The starting design is a nanobody that sits against a helix of a ParB/sulfiredoxin domain-containing protein from Fluviispira, using all three CDRs and part of its framework. The structures and every gain or loss of binding described here are a model's predictions, with no experiment behind them.

Target: MNISLELIEIEEIIPHEDTDSLAIDILLSKIKSDGYWSNPIAIDKNTRIIMDGHHRVEVARKMGIRRIPCYLLSYEDNYISVVNWKTNDIFEVKKILETAITGNKLPVKTTRHIITIPLYYVKIDLNILSK

Starting nanobody: QVQLVESGGGLVQAGGSLRLSCAASGIDFRTSRVGWYRQAPGKERELVAGIRLRPLLIYYADSVKGRFTISRDNAKNTVYLQMNSLKPEDTAVYYCAARGYYPNSPTYWGQGTQVTVSS

Co-folded model of the target and the binder:
């Protein structure tokens, strides 16, 4: 199993869901107060689609952060599955891939990515991420 | 002003081939999501194939995989859809659409080009 952590340019990262503006405001205040980034996001290595971290990406955009710490995962791996948030039925990855082309994001809390391997926290100075 | 101009549609026998072109001005396909959509009478518009560069992603609907190929020419700011082994169910108006990478960027649509596949 080859899991890498990399700094990825924010414009390469592709959201597939809308975000909650209140949750963004709360998270922005916390990260600004911390002065460092602690929770890397999870993205698909092939497509750069967000698996976990939509709110963190929007906060990064608001703060002028240029690169985000990302775990590069793959939808092809057996430790990744996607379910519908409300029903827990299997959610087709193909529908997520369509959003990367169309740009038409799904409503907030539509998909839930289940990642069964541990993803650890970091401590990266925001100044490093803003350059 | 953004303009997308499709060409290459027409009437073709089943099993035949057509090549659609989408030429753009006012939007750079190197920094855009570009897709081919189709709409048959009485049906909803569906994404058929798409391409983006950063990162490189090429998408095909299951109904066209192995028969259609999307490609691009950066110098001409043009995206192509090569359609082989055409079937009557491919009959539709085909639209080119592009959307920039910025959040809340609008989607720009071409006028559409008719593809008719006779049996």
């Amino acid at each position: 199993m080859n899991i890498s952590l990399e700094l990825i340019e924010i414009e390469e990262i592709i959201p597939h869901e809308d975000t909650d503006s209140l949750a963004i405001d709360i998270l922005l205040s916390k990260i600004k107060s911390d002065g460092y980034w602690s929770n890397p996001i999870a993205i698909d290595k092939n497509t750069r689609i967000i698996m976990d971290g939509h709110h963190r990406v929007e906060v990064a955009r608001k703060m002028g952060i240029r690169r985000i710490p990302c775990y590069l995962l793959s939808y092809e791996d057996n430790y990744i599955s996607v379910v519908n948030w409300k029903t827990n039925d299997i959610f087709e990855v193909k529908k997520i891939l369509e959003t990367a082309i169309t740009g038409n994001k799904l409503p907030v809390k539509t998909t839930r990515h289940i990642i069964t391997i541990p993803l650890y926290y970091v401590k990266i100075d925001l100044n490093i991420l803003s350059k | 002003q953004v303009q997308l101009v499709e060409s290459g549609g027409g009437l073709v026998q089943a099993g035949g081939s057509l090549r659609l072109s989408c030429a753009a001005s006012g939007i750079d396909f190197r920094t855009s999501r570009v897709g081919w959509y189709r709409q048959a009478p009485g049906k909803e518009r569906e994404l058929v194939a798409g391409i983006r560069l950063r990162p490189l992603l090429i998408y095909y609907a299951d109904s066209v995989k192995g028969r259609f190929t999307i490609s691009r020419d950066n110098a001409k700011n043009t995206v192509y859809l090569q359609m082989n082994s055409l079937k009557p169910e491919d009959t539709a108006v085909y639209y080119c659409a592009a959307r920039g990478y910025y959040p809340n960027s609008p989607t720009y649509w071409g006028q559409g080009t008719q593809v008719t596949v006779s049996s």

Numbering runs sequentially along each chain and follows no antibody scheme. The binder's Arg33, Leu47, Leu57 and Tyr59 gather around Ile101 of the target helix. At one end, binder Asp62 forms a salt bridge with target Lys94; at the other, binder Arg33 and Arg99 hydrogen-bond to backbone where the helix gives way to a loop. Each candidate is made from the best design so far, the baseline, and compared with it.

The first candidate combines G50R, L56V and R99Q. Gly50 and Leu56 only graze target Ile101 and Asn46, respectively, while Arg99 hydrogen-bonds to target Asn104 and the backbone of Thr102 and Gly103. Predicted binding is much weaker, and no reliable pose emerges. An arginine may not fit where glycine sat, though the other edits could contribute.

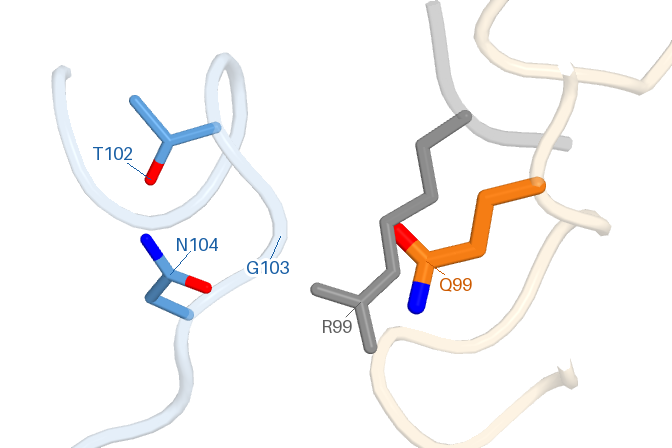
R99Q beside target Thr102, Gly103 and Asn104, with the old side chain gray, the new one orange and the target's residues blue. The close-ups each come from a single predicted structure, whose polar contacts are dashed; some don't hold up in repeat predictions, and the text doesn't count them.

Next come R33F and T107G. Arg33 bonds to the backbone of target Ala100 and lies against Ile101 and Gly103; Thr107 just brushes target Thr102. The pair falls far behind in the prediction, with its placement uncertain. A phenyl ring cannot donate a hydrogen bond, which plausibly accounts for part of the loss.

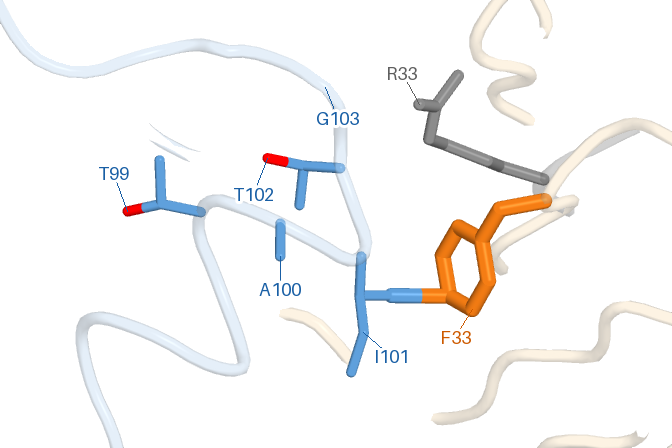
R33F with target residues Thr99 through Gly103.

L56T, L57I and T107R alter Leu57, which rests on target Ala100 and Ile101, and two residues in glancing contact with target Asn46 and Thr102. This candidate underperforms in silico. With no dependable structure, the reshaped side chain at 57 cannot be separated from the new polarity at 56 or the charge at 107.

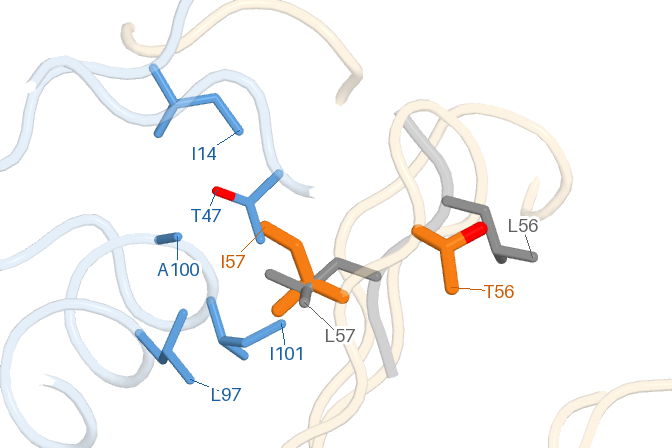
L57I and L56T near target Ile14, Thr47, Ala100 and Ile101.

R99K and N104G change the arginine bonded to the loop after the target helix, plus the binder's own Asn104, which has no steady partner. Predicted affinity is essentially unchanged, and the baseline stays. Lys99 still lies against target Gly103 but lacks the hydrogen bonds, and binder Asp62 loses its packing against target Lys94. Those hydrogen bonds seem to be worth less than they look.

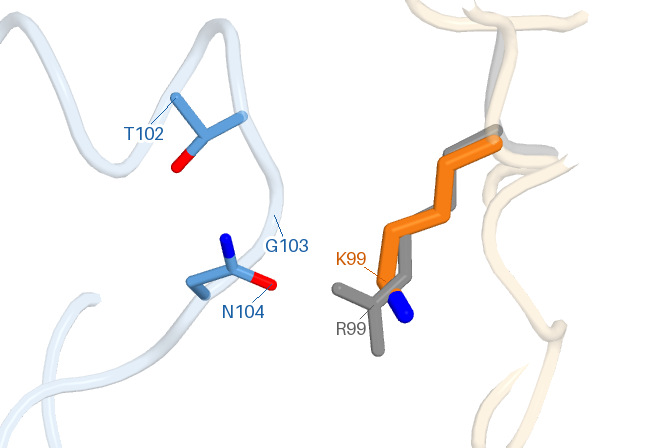
R99K next to target Thr102, Gly103 and Asn104.

R52E accompanies R99K in the next candidate, reversing the charge of a side chain that leans on target Ile14. Predicted affinity is far lower, and the pose is unresolved. Since Lys99 was tolerated before, suspicion falls on Glu52: a carboxylate would be a poor neighbor for a hydrophobic patch.

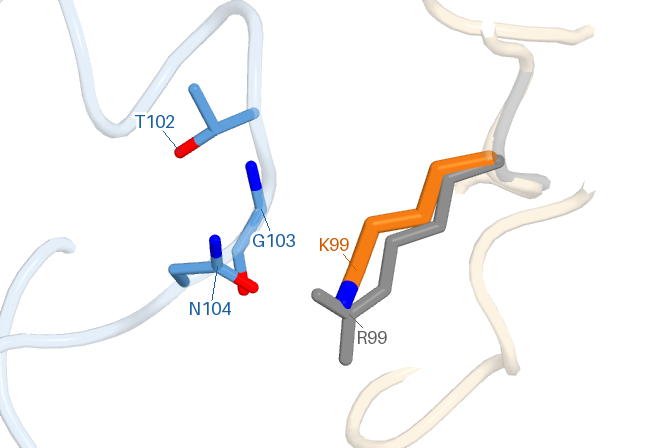
R99K by target Thr102, Gly103 and Asn104, with the variant laid onto the baseline pose.

R52I and P55T replace that same Ile14 contact and the proline that sits against target Thr47 and Arg48. The candidate comes out behind in the prediction and cannot be placed with confidence. Proline restricts the backbone, so losing it may loosen the CDR2 turn, but neither edit is tested alone.

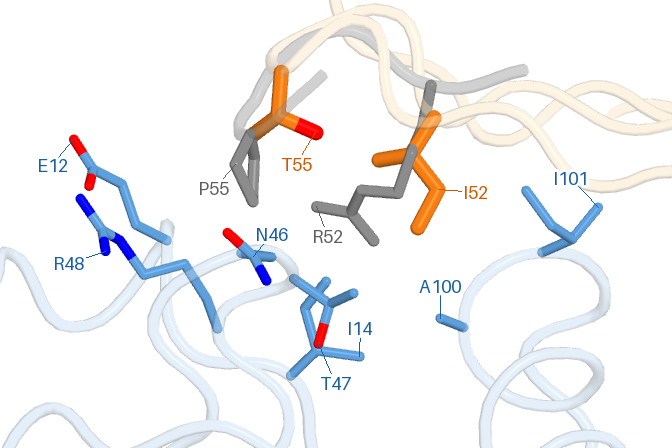
R52I and P55T overlaid on the baseline pose, near target Ile14, Thr47, Arg48 and Ile101.

D28T changes a CDR1 residue with no lasting target contact, while R99K again replaces the arginine at target Gly103. Binding is predicted to be weaker, without a trustworthy pose. The contacts do not explain this; an effect of Thr28 on loop shape is one possibility.

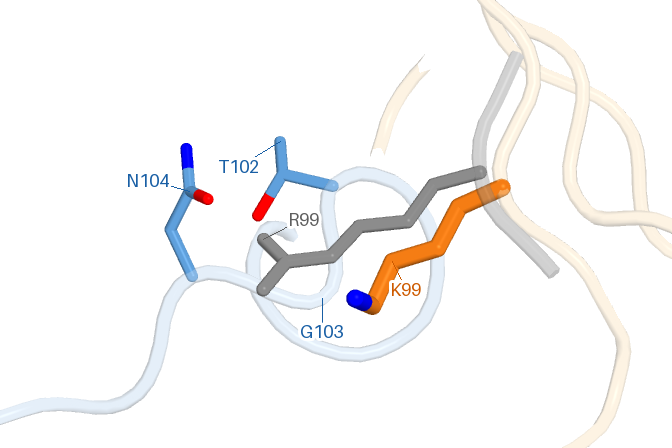
R99K and the target's Thr102, Gly103 and Asn104.

R33W and V34I alter the arginine bonded to target Ala100 and its neighbor, which scarcely reaches target Ile101. In silico, the candidate underperforms badly and finds no convincing position. As with phenylalanine, a broad, rigid ring may be unable to follow arginine's slender path to the target backbone.

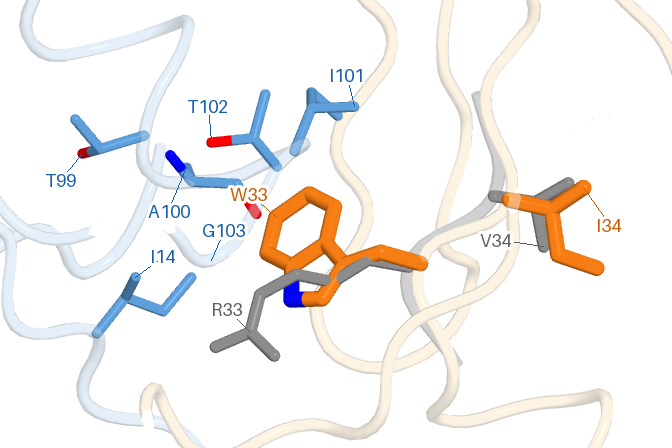
R33W and V34I superimposed on the baseline pose, with target Ile14 and Thr99 through Gly103.

R52K and L56F edit the residues that meet target Ile14 and, marginally, Asn46. Predicted affinity is lower. No firm pose shows why, though lysine may cover Ile14 less well, or the phenyl ring may crowd the edge of the site.

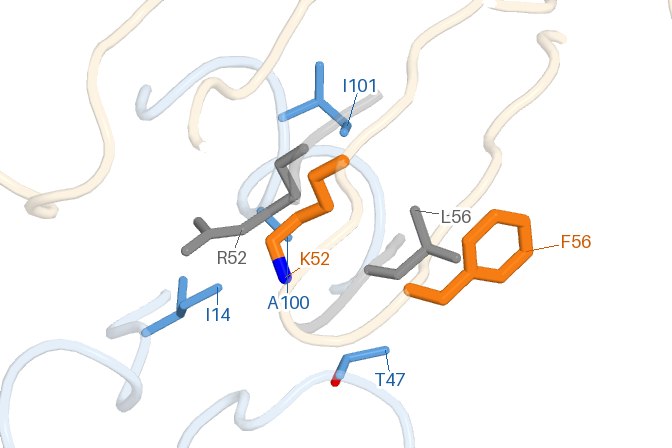
R52K and L56F among target Ile14, Thr47, Ala100 and Ile101.

R33K, L57V and Y59G change three residues around target Ile101, of which Tyr59 also lies along target Lys94 and hydrogen-bonds to Glu98. The result is much weaker predicted binding and an undefined interface. All three side chains shrink, probably stripping away too much of the surface that cups the helix.

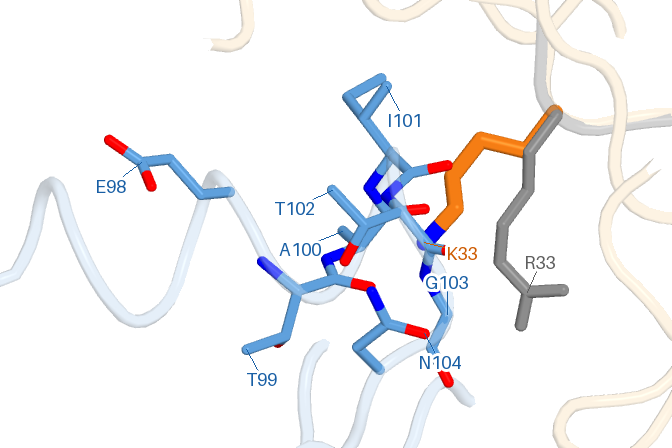
R33K mapped onto the baseline pose, beside target Glu98 through Asn104.

Y59N and R99K act at opposite ends of the site, where Tyr59 meets target Lys94, Glu98 and Ile101 and Arg99 meets the following loop. This pair lands far behind in the prediction, with no settled pose. Asn59 is the likelier cause, being too short and polar to cover the helix as a ring does.

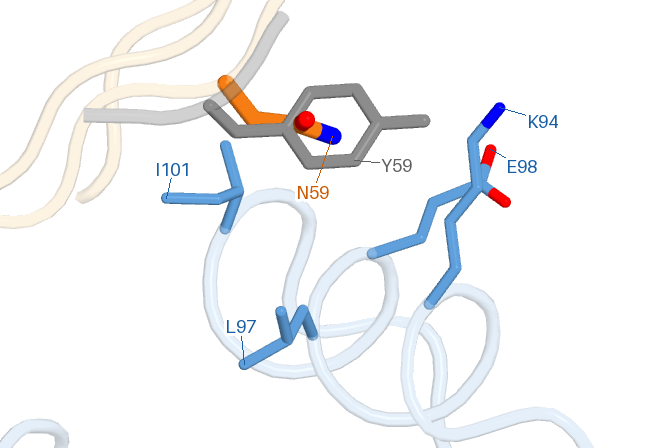
Y59N facing target Lys94, Leu97, Glu98 and Ile101.

G35E, P55G and T107I replace the proline on target Thr47 and Arg48, along with residues that skim target Ile101 and Thr102. Predicted affinity is sharply lower, and no reliable contacts can be read. Glycine could make CDR2 too flexible, and Glu35 could push a charge against hydrophobic Ile101.

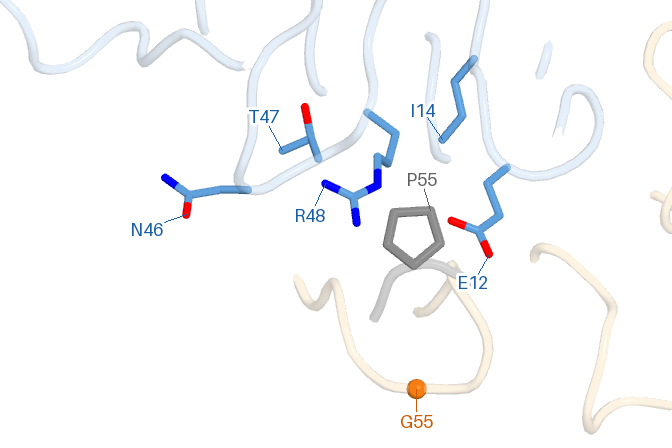
P55G placed on the baseline pose, near target Asn46, Thr47 and Arg48.

P55W and Y59N exchange that proline and the tyrosine lying along the target helix. Predicted binding is far weaker, and the placement is doubtful. Both candidates carrying Asn59 fare poorly, so the lost ring may be explanation enough, leaving the effect of tryptophan unclear.

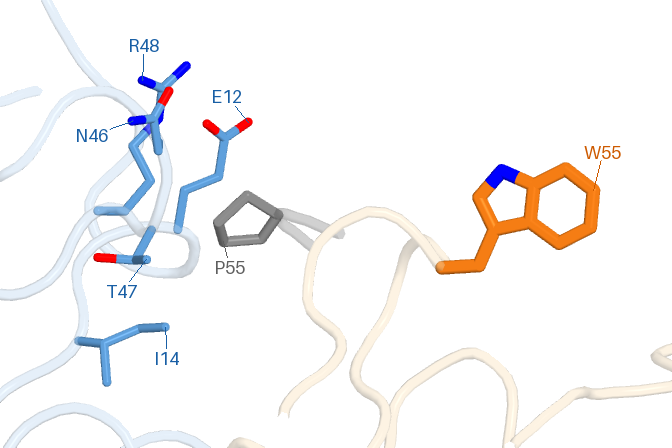
P55W laid onto the baseline pose, with target Glu12, Ile14, Thr47 and Arg48.

R52I, L57I and Y101L change Arg52 on target Ile14, Leu57 on target Ala100 and Ile101, and a CDR3 tyrosine without a steady contact. The candidate outperforms the baseline by a wide margin in silico, and all three edits are carried forward. Ile52 now meets target Ile101, Ile57 spans target Thr47, Ile49 and Ile101, and Leu101 grazes target Ile14. Binder Arg54 gains a salt bridge to target Glu12, which Pro55 also touches, while Tyr59 picks up target Leu97 and loses its hydrogen bond to Glu98.

The branched side chains plausibly fit the hydrophobic surface between helix and strand better. Yet each isoleucine appeared earlier in a losing candidate, so the difference may lie in their pairing, in Leu101, or in the absence of their earlier companions.

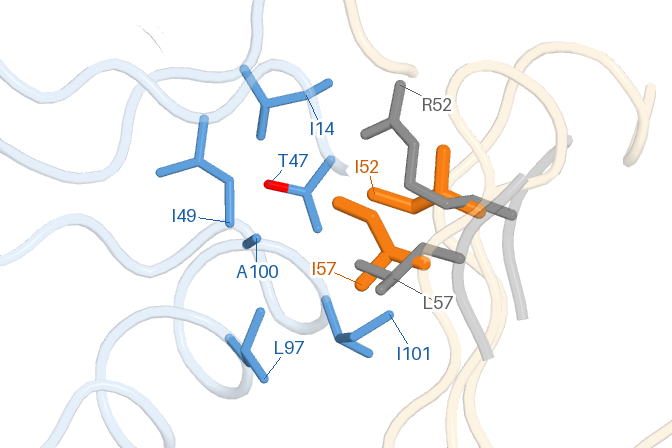
L57I and R52I among target Ile14, Thr47, Ile49, Leu97 and Ile101.

T31R and L53I alter two residues that have no persistent contact with the target. Predicted affinity is higher, making this the new baseline. Arg31 hydrogen-bonds to the backbone of target Glu11, while Ile53 still has no steady partner. Binder Ile57 gains target Ile14, although Tyr37 and Asp62 lose their packing against target Thr102 and Lys94, respectively. Arginine's longer reach is the most visible explanation, but Ile53 might help shape CDR2.

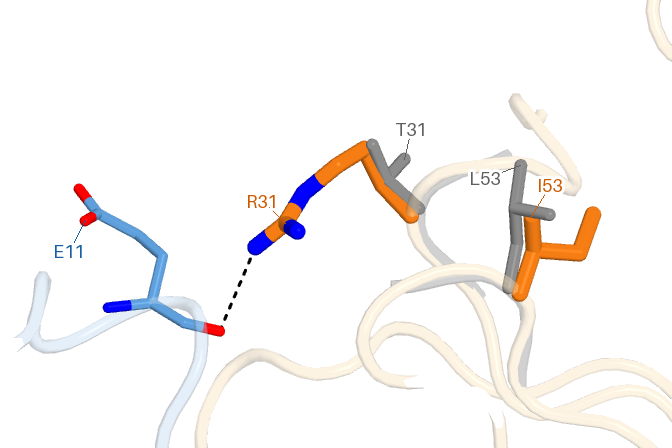
T31R and L53I with target Glu11.

P55S and Y59F replace a proline now touching target Glu12, Ile14, Thr47 and Arg48, and a tyrosine lying over target Lys94, Leu97 and Glu98. The candidate comes out far behind in the prediction and is dropped. Ser55 trades the proline's packing for a hydrogen bond to the backbone of target Asn46, and Phe59 keeps Lys94 and Glu98 but loses Leu97. Binder Ile57 shifts from target Ile14 and Ile49 to Asn46 and Leu97; Arg33 loses target Gly103, and Tyr102 gains target Glu11. CDR2 appears to slip from its hydrophobic seat, perhaps for want of proline, though the missing hydroxyl may matter too.

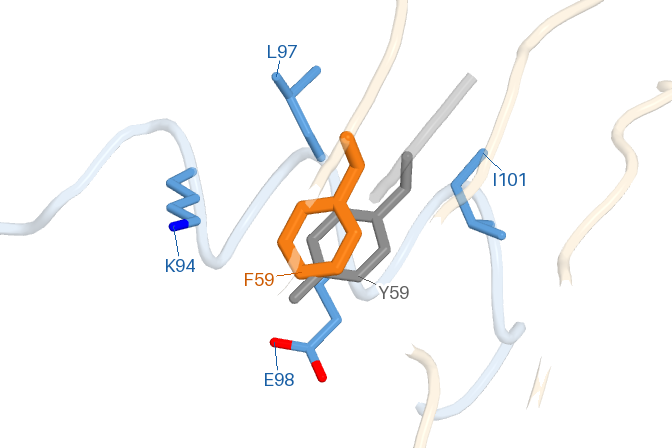
Y59F alongside target Lys94, Leu97, Glu98 and Ile101.

R30Y and R99K replace one arginine with no steady contact and another still hydrogen-bonded to target Thr102, Gly103 and Asn104. Predicted binding is stronger, and both edits are kept. Tyr30 finds no lasting partner, Lys99 retains only the packing against Gly103, and Ile57 loses target Ile14. These contacts do not account for the gain. Because R99K earlier belonged to a neutral pair, an indirect effect of Tyr30 is plausible, but the baseline has also changed since then.

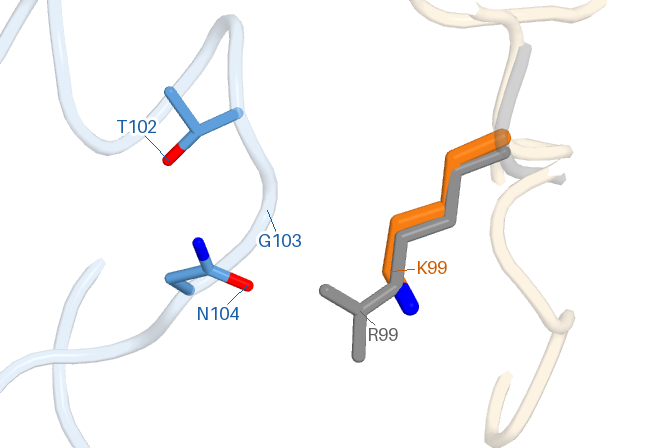
R99K against target Thr102, Gly103 and Asn104.

That candidate is the best overall, with a confidently modelled interface and far stronger predicted binding than the start. It carries R30Y, T31R, R52I, L53I, L57I, R99K and Y101L.

Final nanobody: QVQLVESGGGLVQAGGSLRLSCAASGIDFYRSRVGWYRQAPGKERELVAGIIIRPLIIYYADSVKGRFTISRDNAKNTVYLQMNSLKPEDTAVYYCAAKGLYPNSPTYWGQGTQVTVSS

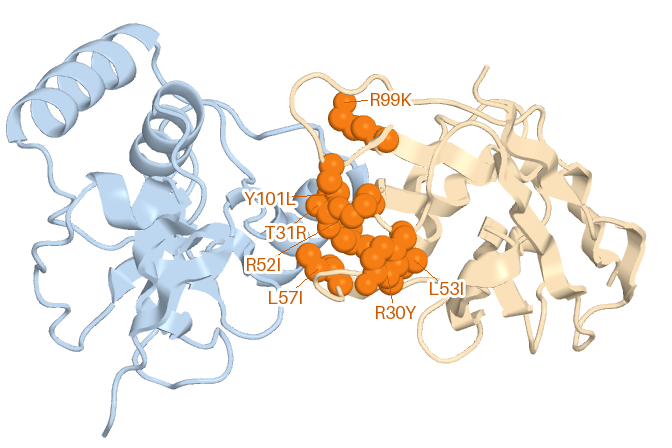
The whole final complex, with the target pale blue, the binder pale orange and side chains that differ from the start as orange spheres.

Against this target, the predictions favor an aliphatic center: binder Leu47, Ile52 and Ile57 around target Ile101, with Ile57 extending to target Thr47 and Ile49. They favor flanking it with Pro55 against target Ile14 and Arg48, Tyr59 along the helix, and Arg33 bonded to the backbone of target Ala100. At the rim, the preferred design pairs binder Arg54 with target Glu12, Arg31 with the backbone of target Glu11, and Asp62 with target Lys94, while position 99 accepts lysine or arginine.

The predictions argue against replacing Arg33, Pro55 or Tyr59, putting an acid at 52, or adding large charged side chains at the binder's Gly35 and Gly50. Each of those warnings rests on edits made in combination, but together they suggest keeping the center snug and hydrophobic and placing charges where they can reach a polar partner.